Designing a minibinder for a dephospho-CoA kinase

A methionine on the target lies where two parts of a small binder meet, with a strand on one side and a helix on the other. The target is the GTP-dependent dephospho-CoA kinase from Methanosarcinales, and its partner is a 93-residue minibinder. Every structure and binding effect described here is computed rather than measured.

Target sequence: MAALKSVIDSSEPAKIIAVGDITTCNLIESGILPDICIVDHLTCRAAVSDEVVRRIRHPAFTEISVDNPAGSITLELVTRMADAMQSGGHTRIFVRGEEDLAVMPAVVLAPPSSIVIYGQPSSGCVLISVTPEKKREIQKLLNQMEYTSDDDTLWRMLNED

Starting binder: QLSFELPDFNEEPAPGPPPPGSFRLRLRRSPEAVERARRVLRAIRDDPSASPDIRARAERLLRAVEEAEKISYPEVLAIQVLFEEYQAEQARQ

Predicted structure:
């Protein structure tokens, strides 16, 4: 965590987006308040501790909630993330469902020079620098998924410049 | 020359009807893509010219992938980040 704080301090990112409860908690404990955090109050499909929930409820966050079924990236989630990216404040998005796929729209939507941070239980903390090249790579991954509607609003949000 | 292509795989979606206008994981596996990811990670772990940090990270990711029946999209991104750092390090040598 100290190395991560050093990288963040030196790069002065446009936005800091945290995906996951533990990642969010660890950043806040290190004195870093993300601009956006996306949480579901679970880790490895089990509830996180009351202490983790309390720390994630930092009073600077404006809280919103969305439904995002497991294995999905929904229009509701992406719309709220896009709105939060344009906000001057700090937003906590509580997900009913699963939040881990949110890392992909976070990279696509974030301003260049932003940082997206998420955790893997066995791999530790992963930091993604948001660049045009990374956005294109994530868009390729998104297009391997099934898109479930004739309404292309969400597709356009994530695939158009 | 070591290369890494993004694997073509998905996790199984939750039961129930999909929300309209969403991206959904498909049920598919690409054993070949998972095995390519394992080969890349082994090659990095075993490269004596790679820094100890990069080799240790390759080993941790490899342990996670070797016992998994599938690789999630966040795991693919973690492997890609490591591979990019490895390539940058190799280019400086």
């Amino acid at each position: 965590m100290a190395a991560l704080k050093s990288v963040i301090d030196s790069s002065e990112p446009a936005k800091i987006i945290a995906v996951g409860d533990i990642t969010t908690c660890n950043l806040i404990e290190s004195g870093i308040l993300p601009d956006i955090c996306i949480v579901d109050h679970l880790t490895c499909r089990a509830a996180v501790s009351d202490e983790v929930v309390r720390r994630i409820r930092h009073p600077a966050f404006t809280e919103i909630s969305v439904d995002n079924p497991a294995g999905s990236i929904t229009l509701e989630l992406v719309t709220r993330m896009a709105d939060a990216m344009q906000s001057g404040g700090h937003t906590r998005i509580f997900v009913r469902g699963e939040e881990d796929l949110a890392v992909m729209p976070a990279v696509v939507l974030a301003p260049p020079s932003s940082i997206v941070i998420y955790g893997q239980p066995s791999s530790g903390c992963v930091l993604i620098s948001v660049t045009p090249e990374k956005k294109r790579e994530i868009q390729k991954l998104l297009n391997q998924m099934e898109y479930t509607s004739d309404d292309d609003t969400l597709w356009r949000m994530l695939n158009e410049d | 020359q070591l290369s890494f292509e993004l694997p073509d795989f998905n996790e199984e979606p939750a039961p129930g009807p999909p929300p309209p206008g969403s991206f959904r994981l498909r049920l598919r596996r690409s054993p070949e893509a998972v095995e390519r990811a394992r080969r890349v990670l082994r090659a990095i772990r075993d490269d004596p010219s790679a820094s100890p940090d990069i080799r240790a990270r390759a080993e941790r990711l490899l342990r996670a992938v070797e016992e998994a029946e599938k690789i999630s999209y966040p795991e693919v991104l973690a492997i890609q980040v490591l591979f990019e750092e490895y390539q940058a390090e190799q280019a400086r040598q």

That methionine is Met145, and the binder's Phe23, Leu25 and Tyr73 all begin against it. The binder's strand forms backbone hydrogen bonds with target Ile73, Glu146 and Thr148, while its third helix lies across target Tyr118, Ile138 and Leu141. Each step makes substitutions in the current lead, the best binder so far, and is judged against it.

Does L25R help or harm binding? Prediction: it helps. Leu25, in the loop after the binder's strand, rests against target Leu101 and Met145. Arginine gives up those contacts, keeps the backbone hydrogen bond to target Gly71 and forms a salt bridge with target Glu98. The charge pair seems worth more here than the hydrophobic contact it replaces. L25R is carried forward.

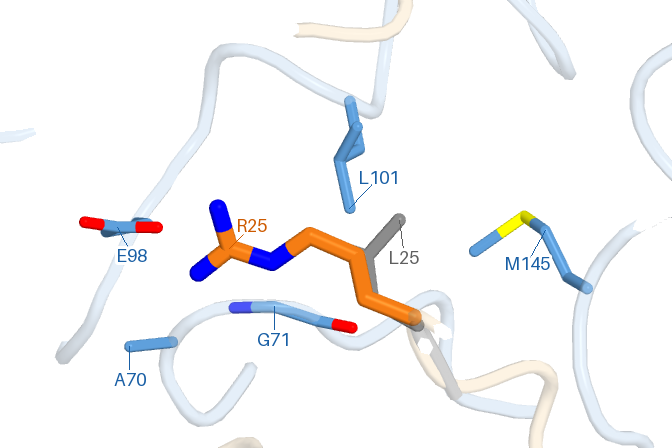
L25R near target Gly71, Glu98, Leu101 and Met145, with the old side chain gray, the new one orange and target residues blue. Only one of the repeated predictions is pictured each time, with dashes for its possible hydrogen bonds; the text counts only contacts that most of the models share.

Does G21N improve or worsen binding? Prediction: it worsens it. Gly21, in the binder's strand, only grazes the target. Asparagine adds backbone hydrogen bonds with target Leu75 and Thr148 and a hydrogen bond to Ser149, but the binder's Pro19 and Ser22 lose hydrogen bonds to Thr148. In this setting, the losses may outweigh the gains.

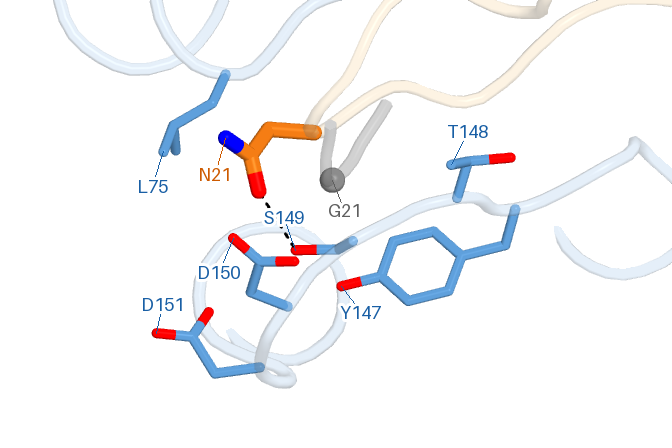
G21N beside target Leu75, Thr148 and Ser149.

Is binding impaired by L77P? Prediction: yes, severely. Leu77, on the binder's third helix, nestles against target Ile138 and Leu141, and the variant has no reliably modelled bound structure. Proline lacks the backbone NH that a helix needs, so it probably distorts the helix as well as removing leucine's contacts.

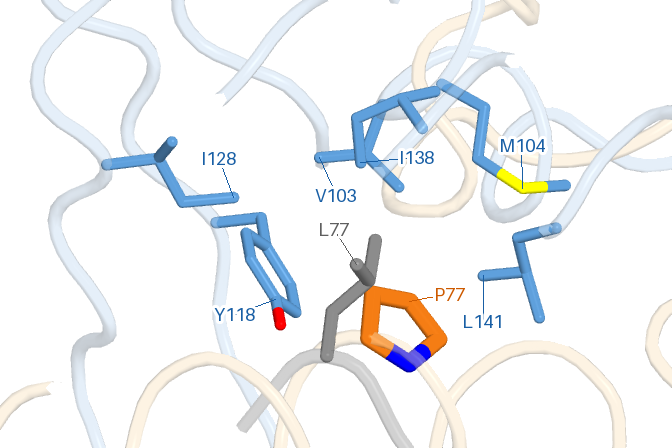
L77P overlaid on the lead's pose, near target Ile128, Ile138 and Leu141.

Do V81L and E84Q together damage the interface? Prediction: yes, binding likely suffers badly. On the same binder helix, Val81 touches target Val126 and Glu84 forms a salt bridge with target Lys134. The variant cannot be placed with confidence. Crowding by leucine or loss of the negative charge could each be responsible.

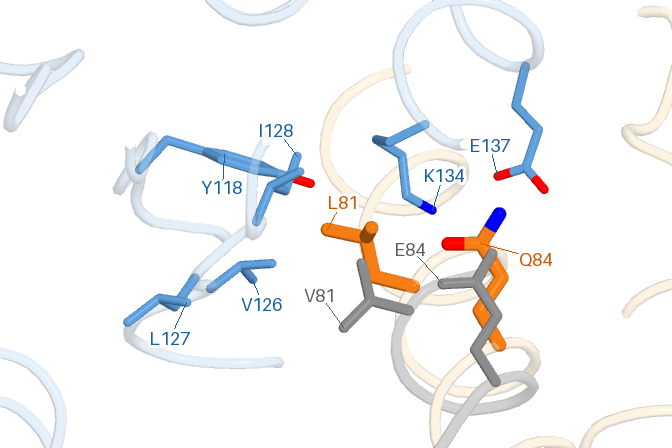
V81L and E84Q overlaid on the lead's pose, near target Val126, Lys134 and Glu137.

In brief, what is the binding consequence of L6M with L77Y? Prediction: a steep decline. Leu6, in an early binder loop, shares target Leu141 with the binder's Leu77. Tyrosine may be too bulky for the spot beside target Ile138, but without a dependable model of the complex or a separate test, methionine could also be at fault.

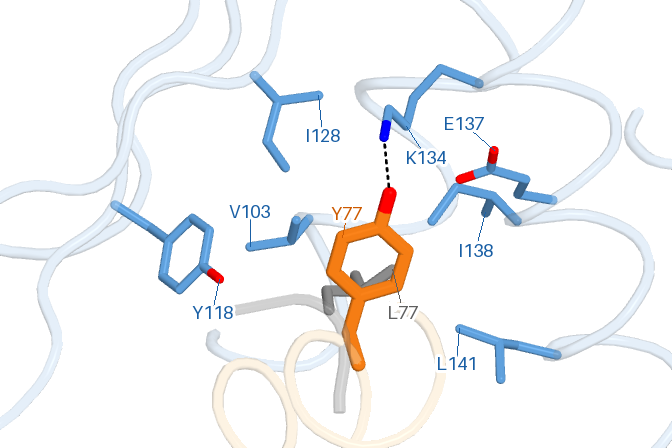
L77Y among target Tyr118, Ile128, Ile138 and Leu141.

Does P7K help or harm binding? Prediction: it harms. The binder's loop residue Pro7 only brushes target Gln144, and where the lysine would sit is uncertain. So light a contact does not explain the result, though proline's stiffness may help organize the loop.

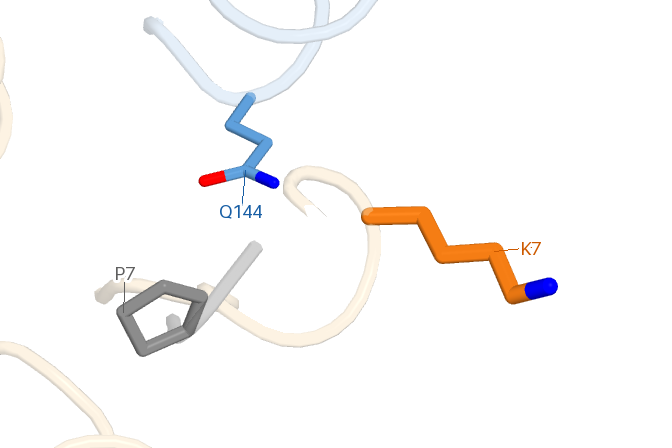
P7K overlaid on the lead's pose, beside target Gln144.

Is binding better or worse with S22N? Prediction: worse. Ser22, in the binder's strand, lies against target Thr74 and hydrogen-bonds through its side chain to target Thr148. Asparagine keeps the backbone pairing but trades that side-chain bond for one to the backbone of target Leu75. The binder's Arg26 also loses its hold on target Gln144 and Met145, suggesting that the smaller serine seats this stretch better.

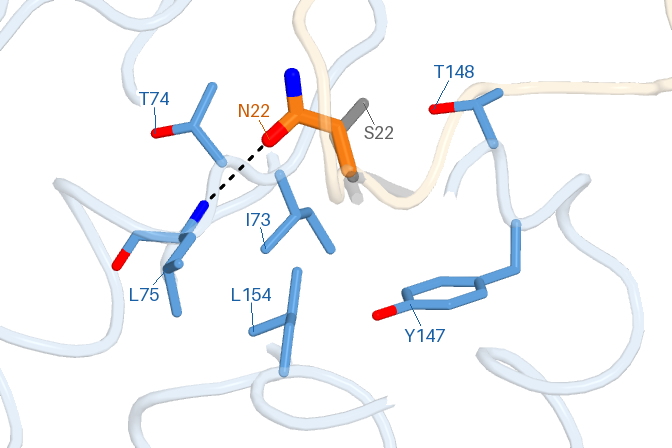
S22N near target Thr74, Leu75 and Thr148.

Is binding impaired by L6F with S72M? Prediction: yes, greatly. Both are binder loop positions: Leu6 leans on target Leu141, while Ser72 hardly reaches target Gln120. No trustworthy bound arrangement emerges. Either larger side chain might fit poorly, and their effects cannot be separated.

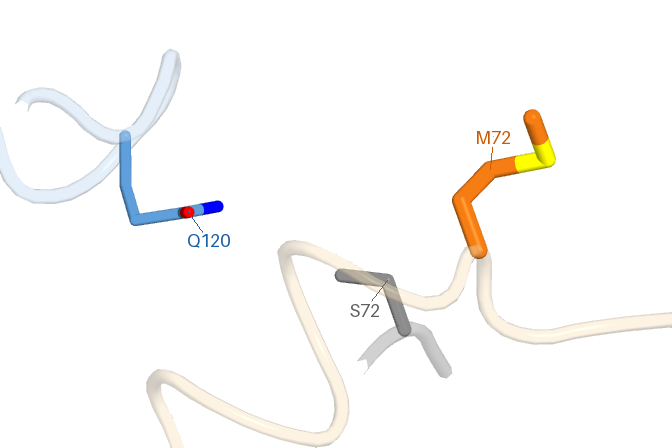
S72M overlaid on the lead's pose, beside target Gln120.

Do P7I, F23L and L77V damage the interface? Prediction: yes, binding likely suffers heavily. The binder's Phe23 reaches from the strand into a hydrophobic pocket of target Leu142, Met145, Tyr147, Leu154, Trp155 and Leu158. Leucine would fill less of it, valine would shorten the reach toward target Ile138, and isoleucine would loosen the early loop. With no firm placement for the variant, all remain possible causes.

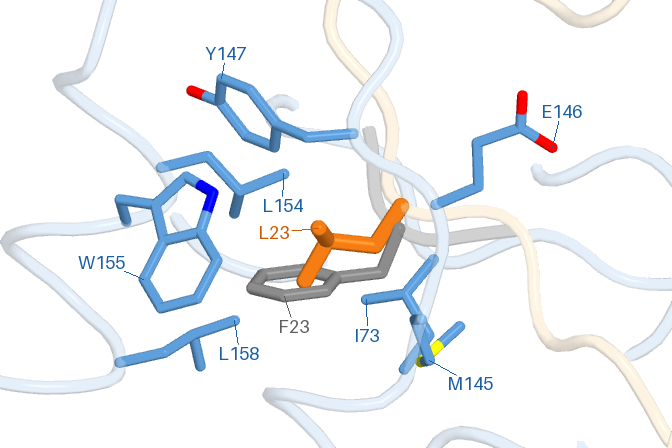
F23L among target Met145, Tyr147, Leu154, Trp155 and Leu158.

What do G21R, R28S and P74V mean for binding? Prediction: decline. Pro74, near the start of the binder's third helix, contacts target Asp100, Leu101 and Tyr118. The binder's Gly21 makes scant contact, and Arg28 makes none that lasts. The new complex is too uncertain to show which substitution matters.

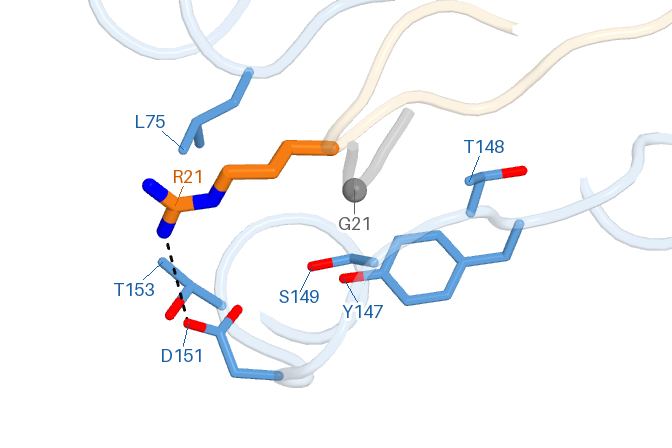
G21R near target Leu75, Thr148, Ser149 and Asp151.

Do F23W, R24N and R26S help or harm binding? Prediction: they harm it greatly. In the current lead, Phe23 occupies its pocket, Arg24 forms a salt bridge with target Glu146, and Arg26 hydrogen-bonds to the backbone of target Gln144. The variant finds no convincing position on the target. Tryptophan may overfill the pocket, while the shorter, neutral replacements for arginine give up both reach and charge.

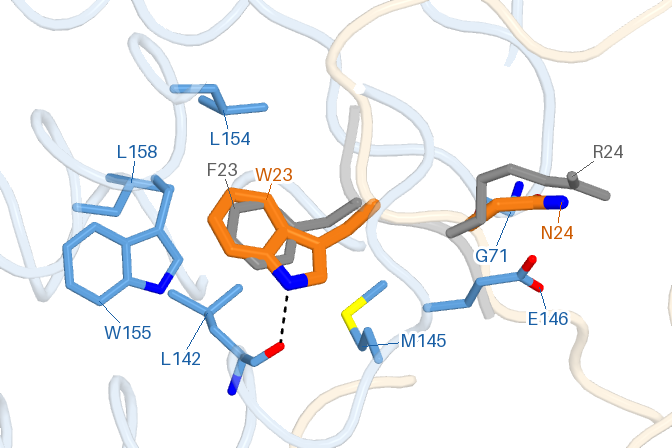
F23W and R24N near target Met145, Glu146, Leu154 and Trp155.

Does A14W with S72Y improve or worsen binding? Prediction: it worsens it sharply. The binder's loop residue Ala14 has no lasting target contact, and Ser72 only skims target Gln120. These contacts do not explain so large a drop, and the new ones cannot be read reliably. Large aromatic rings may disturb the loops themselves.

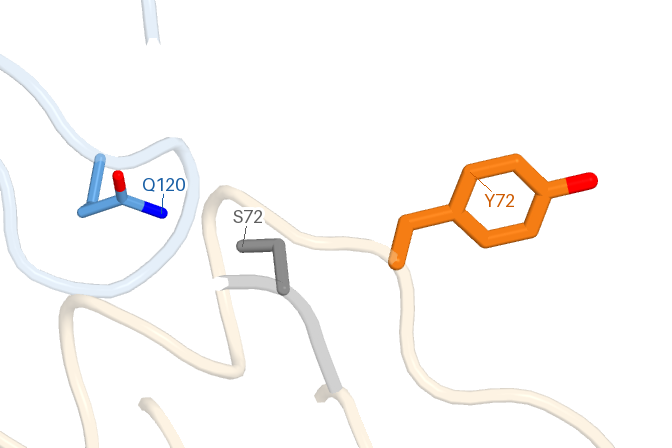
S72Y overlaid on the lead's pose, beside target Gln120.

Is binding impaired by G21N with P74L? Prediction: not at all; it is enhanced. The binder's Asn21 makes the same trade of hydrogen bonds around target Thr148 as before. On the helix, Leu74 keeps proline's contacts with target Asp100 and Tyr118 but touches Val103 in place of Leu101. Since G21N alone sets this same lead back, the difference points to P74L, perhaps because leucine fits the hydrophobic surface better. Whether asparagine contributes alongside it is untested. Both substitutions are carried forward.

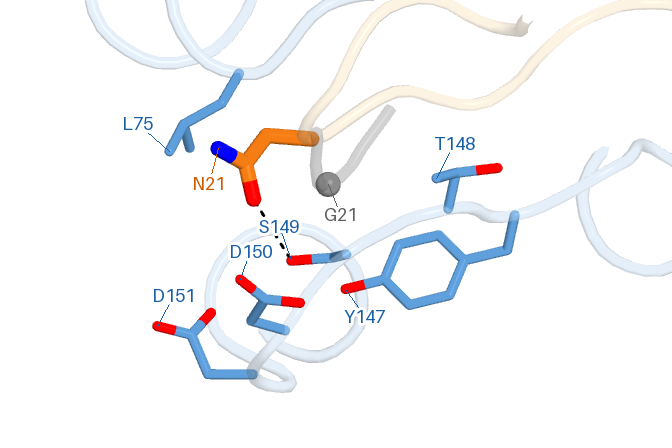
G21N near target Leu75, Tyr147, Thr148 and Ser149.

Do R25M and Y73L damage the interface? Prediction: no, binding likely holds about level. The binder's Met25 loses the salt bridge to target Glu98 but regains contact with Leu101. Its Leu73 keeps target Met104 and Leu141 while losing Met145, and its Leu77 slips away from Leu141. The restored hydrophobic contact may partly offset these losses. The current lead stays unchanged.

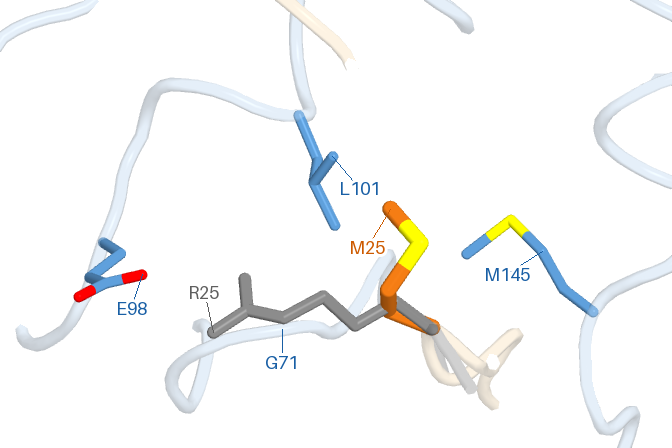
R25M near target Gly71, Glu98, Leu101 and Met145.

What is the binding consequence of N10T, R29P and R36E? Prediction: improvement. Positions 10 and 29 lie in binder loops and position 36 in its first helix, and none holds a steady target contact before or after. Elsewhere, binder Asp8 gains a hydrogen bond to target Gln144 and binder Tyr73 reaches target Leu101, while binder Leu61 and Leu77 lose touch with target Ser123 and Leu141, respectively. The benefit seems indirect, possibly through the binder's shape, and no single substitution can take credit. All three are carried forward.

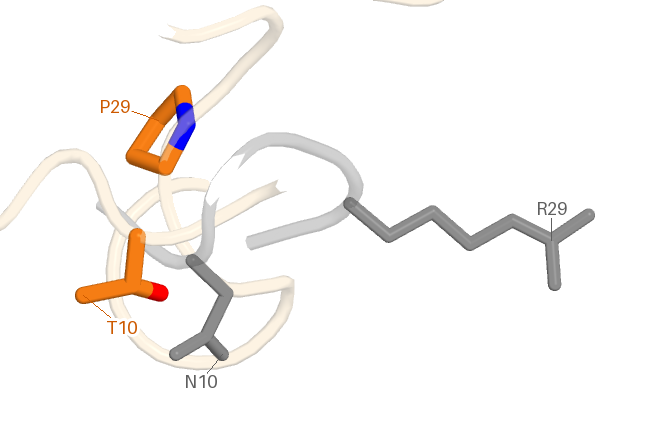
N10T and R29P, with no target residue close enough to draw.

Does P18D help or harm binding? Prediction: it harms. Pro18, in the loop before the binder's strand, rests on target Glu146 and Thr148, and aspartate keeps neither contact. The binder's Arg24 and Arg25 also lose their salt bridges to target Glu146 and Glu98. A more flexible, negatively charged residue near Glu146 plausibly unsettles the whole segment.

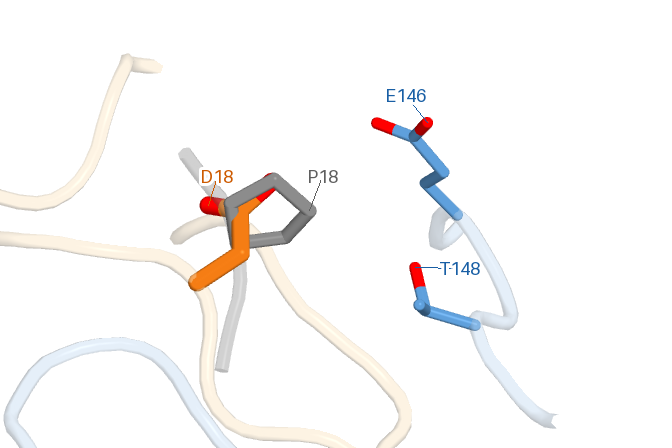
P18D beside target Glu146 and Thr148.

Does Q87E improve or worsen binding? Prediction: neither; it looks neutral. Position 87 lies toward the end of the binder's third helix, where neither glutamine nor glutamate consistently meets the target. The added charge apparently has little to act on, and the substitution is not kept.

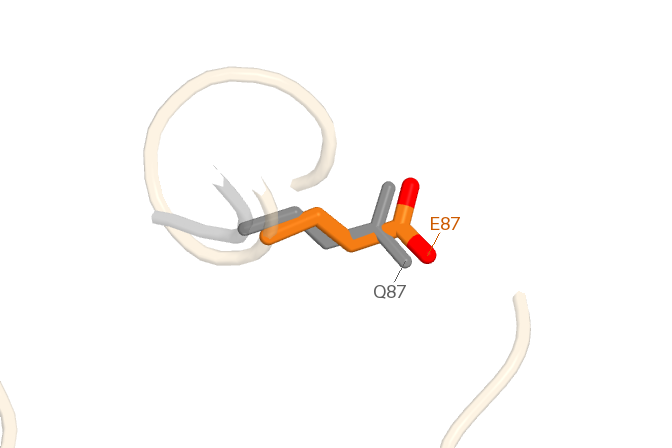
Q87E, with no target residue close enough to draw.

The best design overall carries N10T, G21N, L25R, R29P, R36E and P74L. It is predicted to bind far better than the starting binder, with a confidently modelled interface.

Final binder: QLSFELPDFTEEPAPGPPPPNSFRRRLRPSPEAVEEARRVLRAIRDDPSASPDIRARAERLLRAVEEAEKISYLEVLAIQVLFEEYQAEQARQ

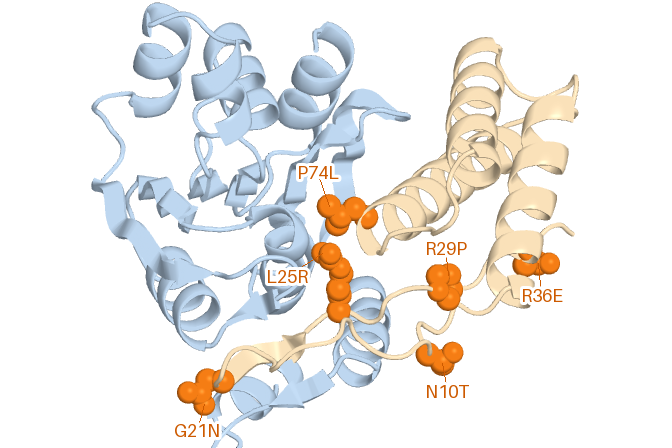
The whole final complex, with the target pale blue, the binder pale orange and side chains that differ from the start as orange spheres.

For this target, the predictions favor a binder strand that pairs with the backbone around target Ile73 and Thr148, with Phe23 filling the pocket by target Trp155. Around that anchor, they favor a rigid Pro18, a small, hydrogen-bonding Ser22, and arginines at binder positions 24 and 25 facing target Glu146 and Glu98. The latter salt bridge appears negotiable, since methionine at 25 does about as well when paired with leucine at 73.

On the binder's third helix, the predictions favor hydrophobic side chains: tyrosine at 73, leucine at 74 reaching target Val103, leucine at 77 against target Ile138, and valine at 81 on target Val126. Beyond them, the binder's Glu84 pairs with target Lys134.

The clearest things to avoid in the binder are proline at 77, aspartate at 18, asparagine at 22, lysine at 7, and asparagine at 21 without leucine at 74. Resizing Phe23 or Leu77, replacing Leu6 and enlarging Ser72 also accompany large predicted losses, although those warnings come from combined substitutions.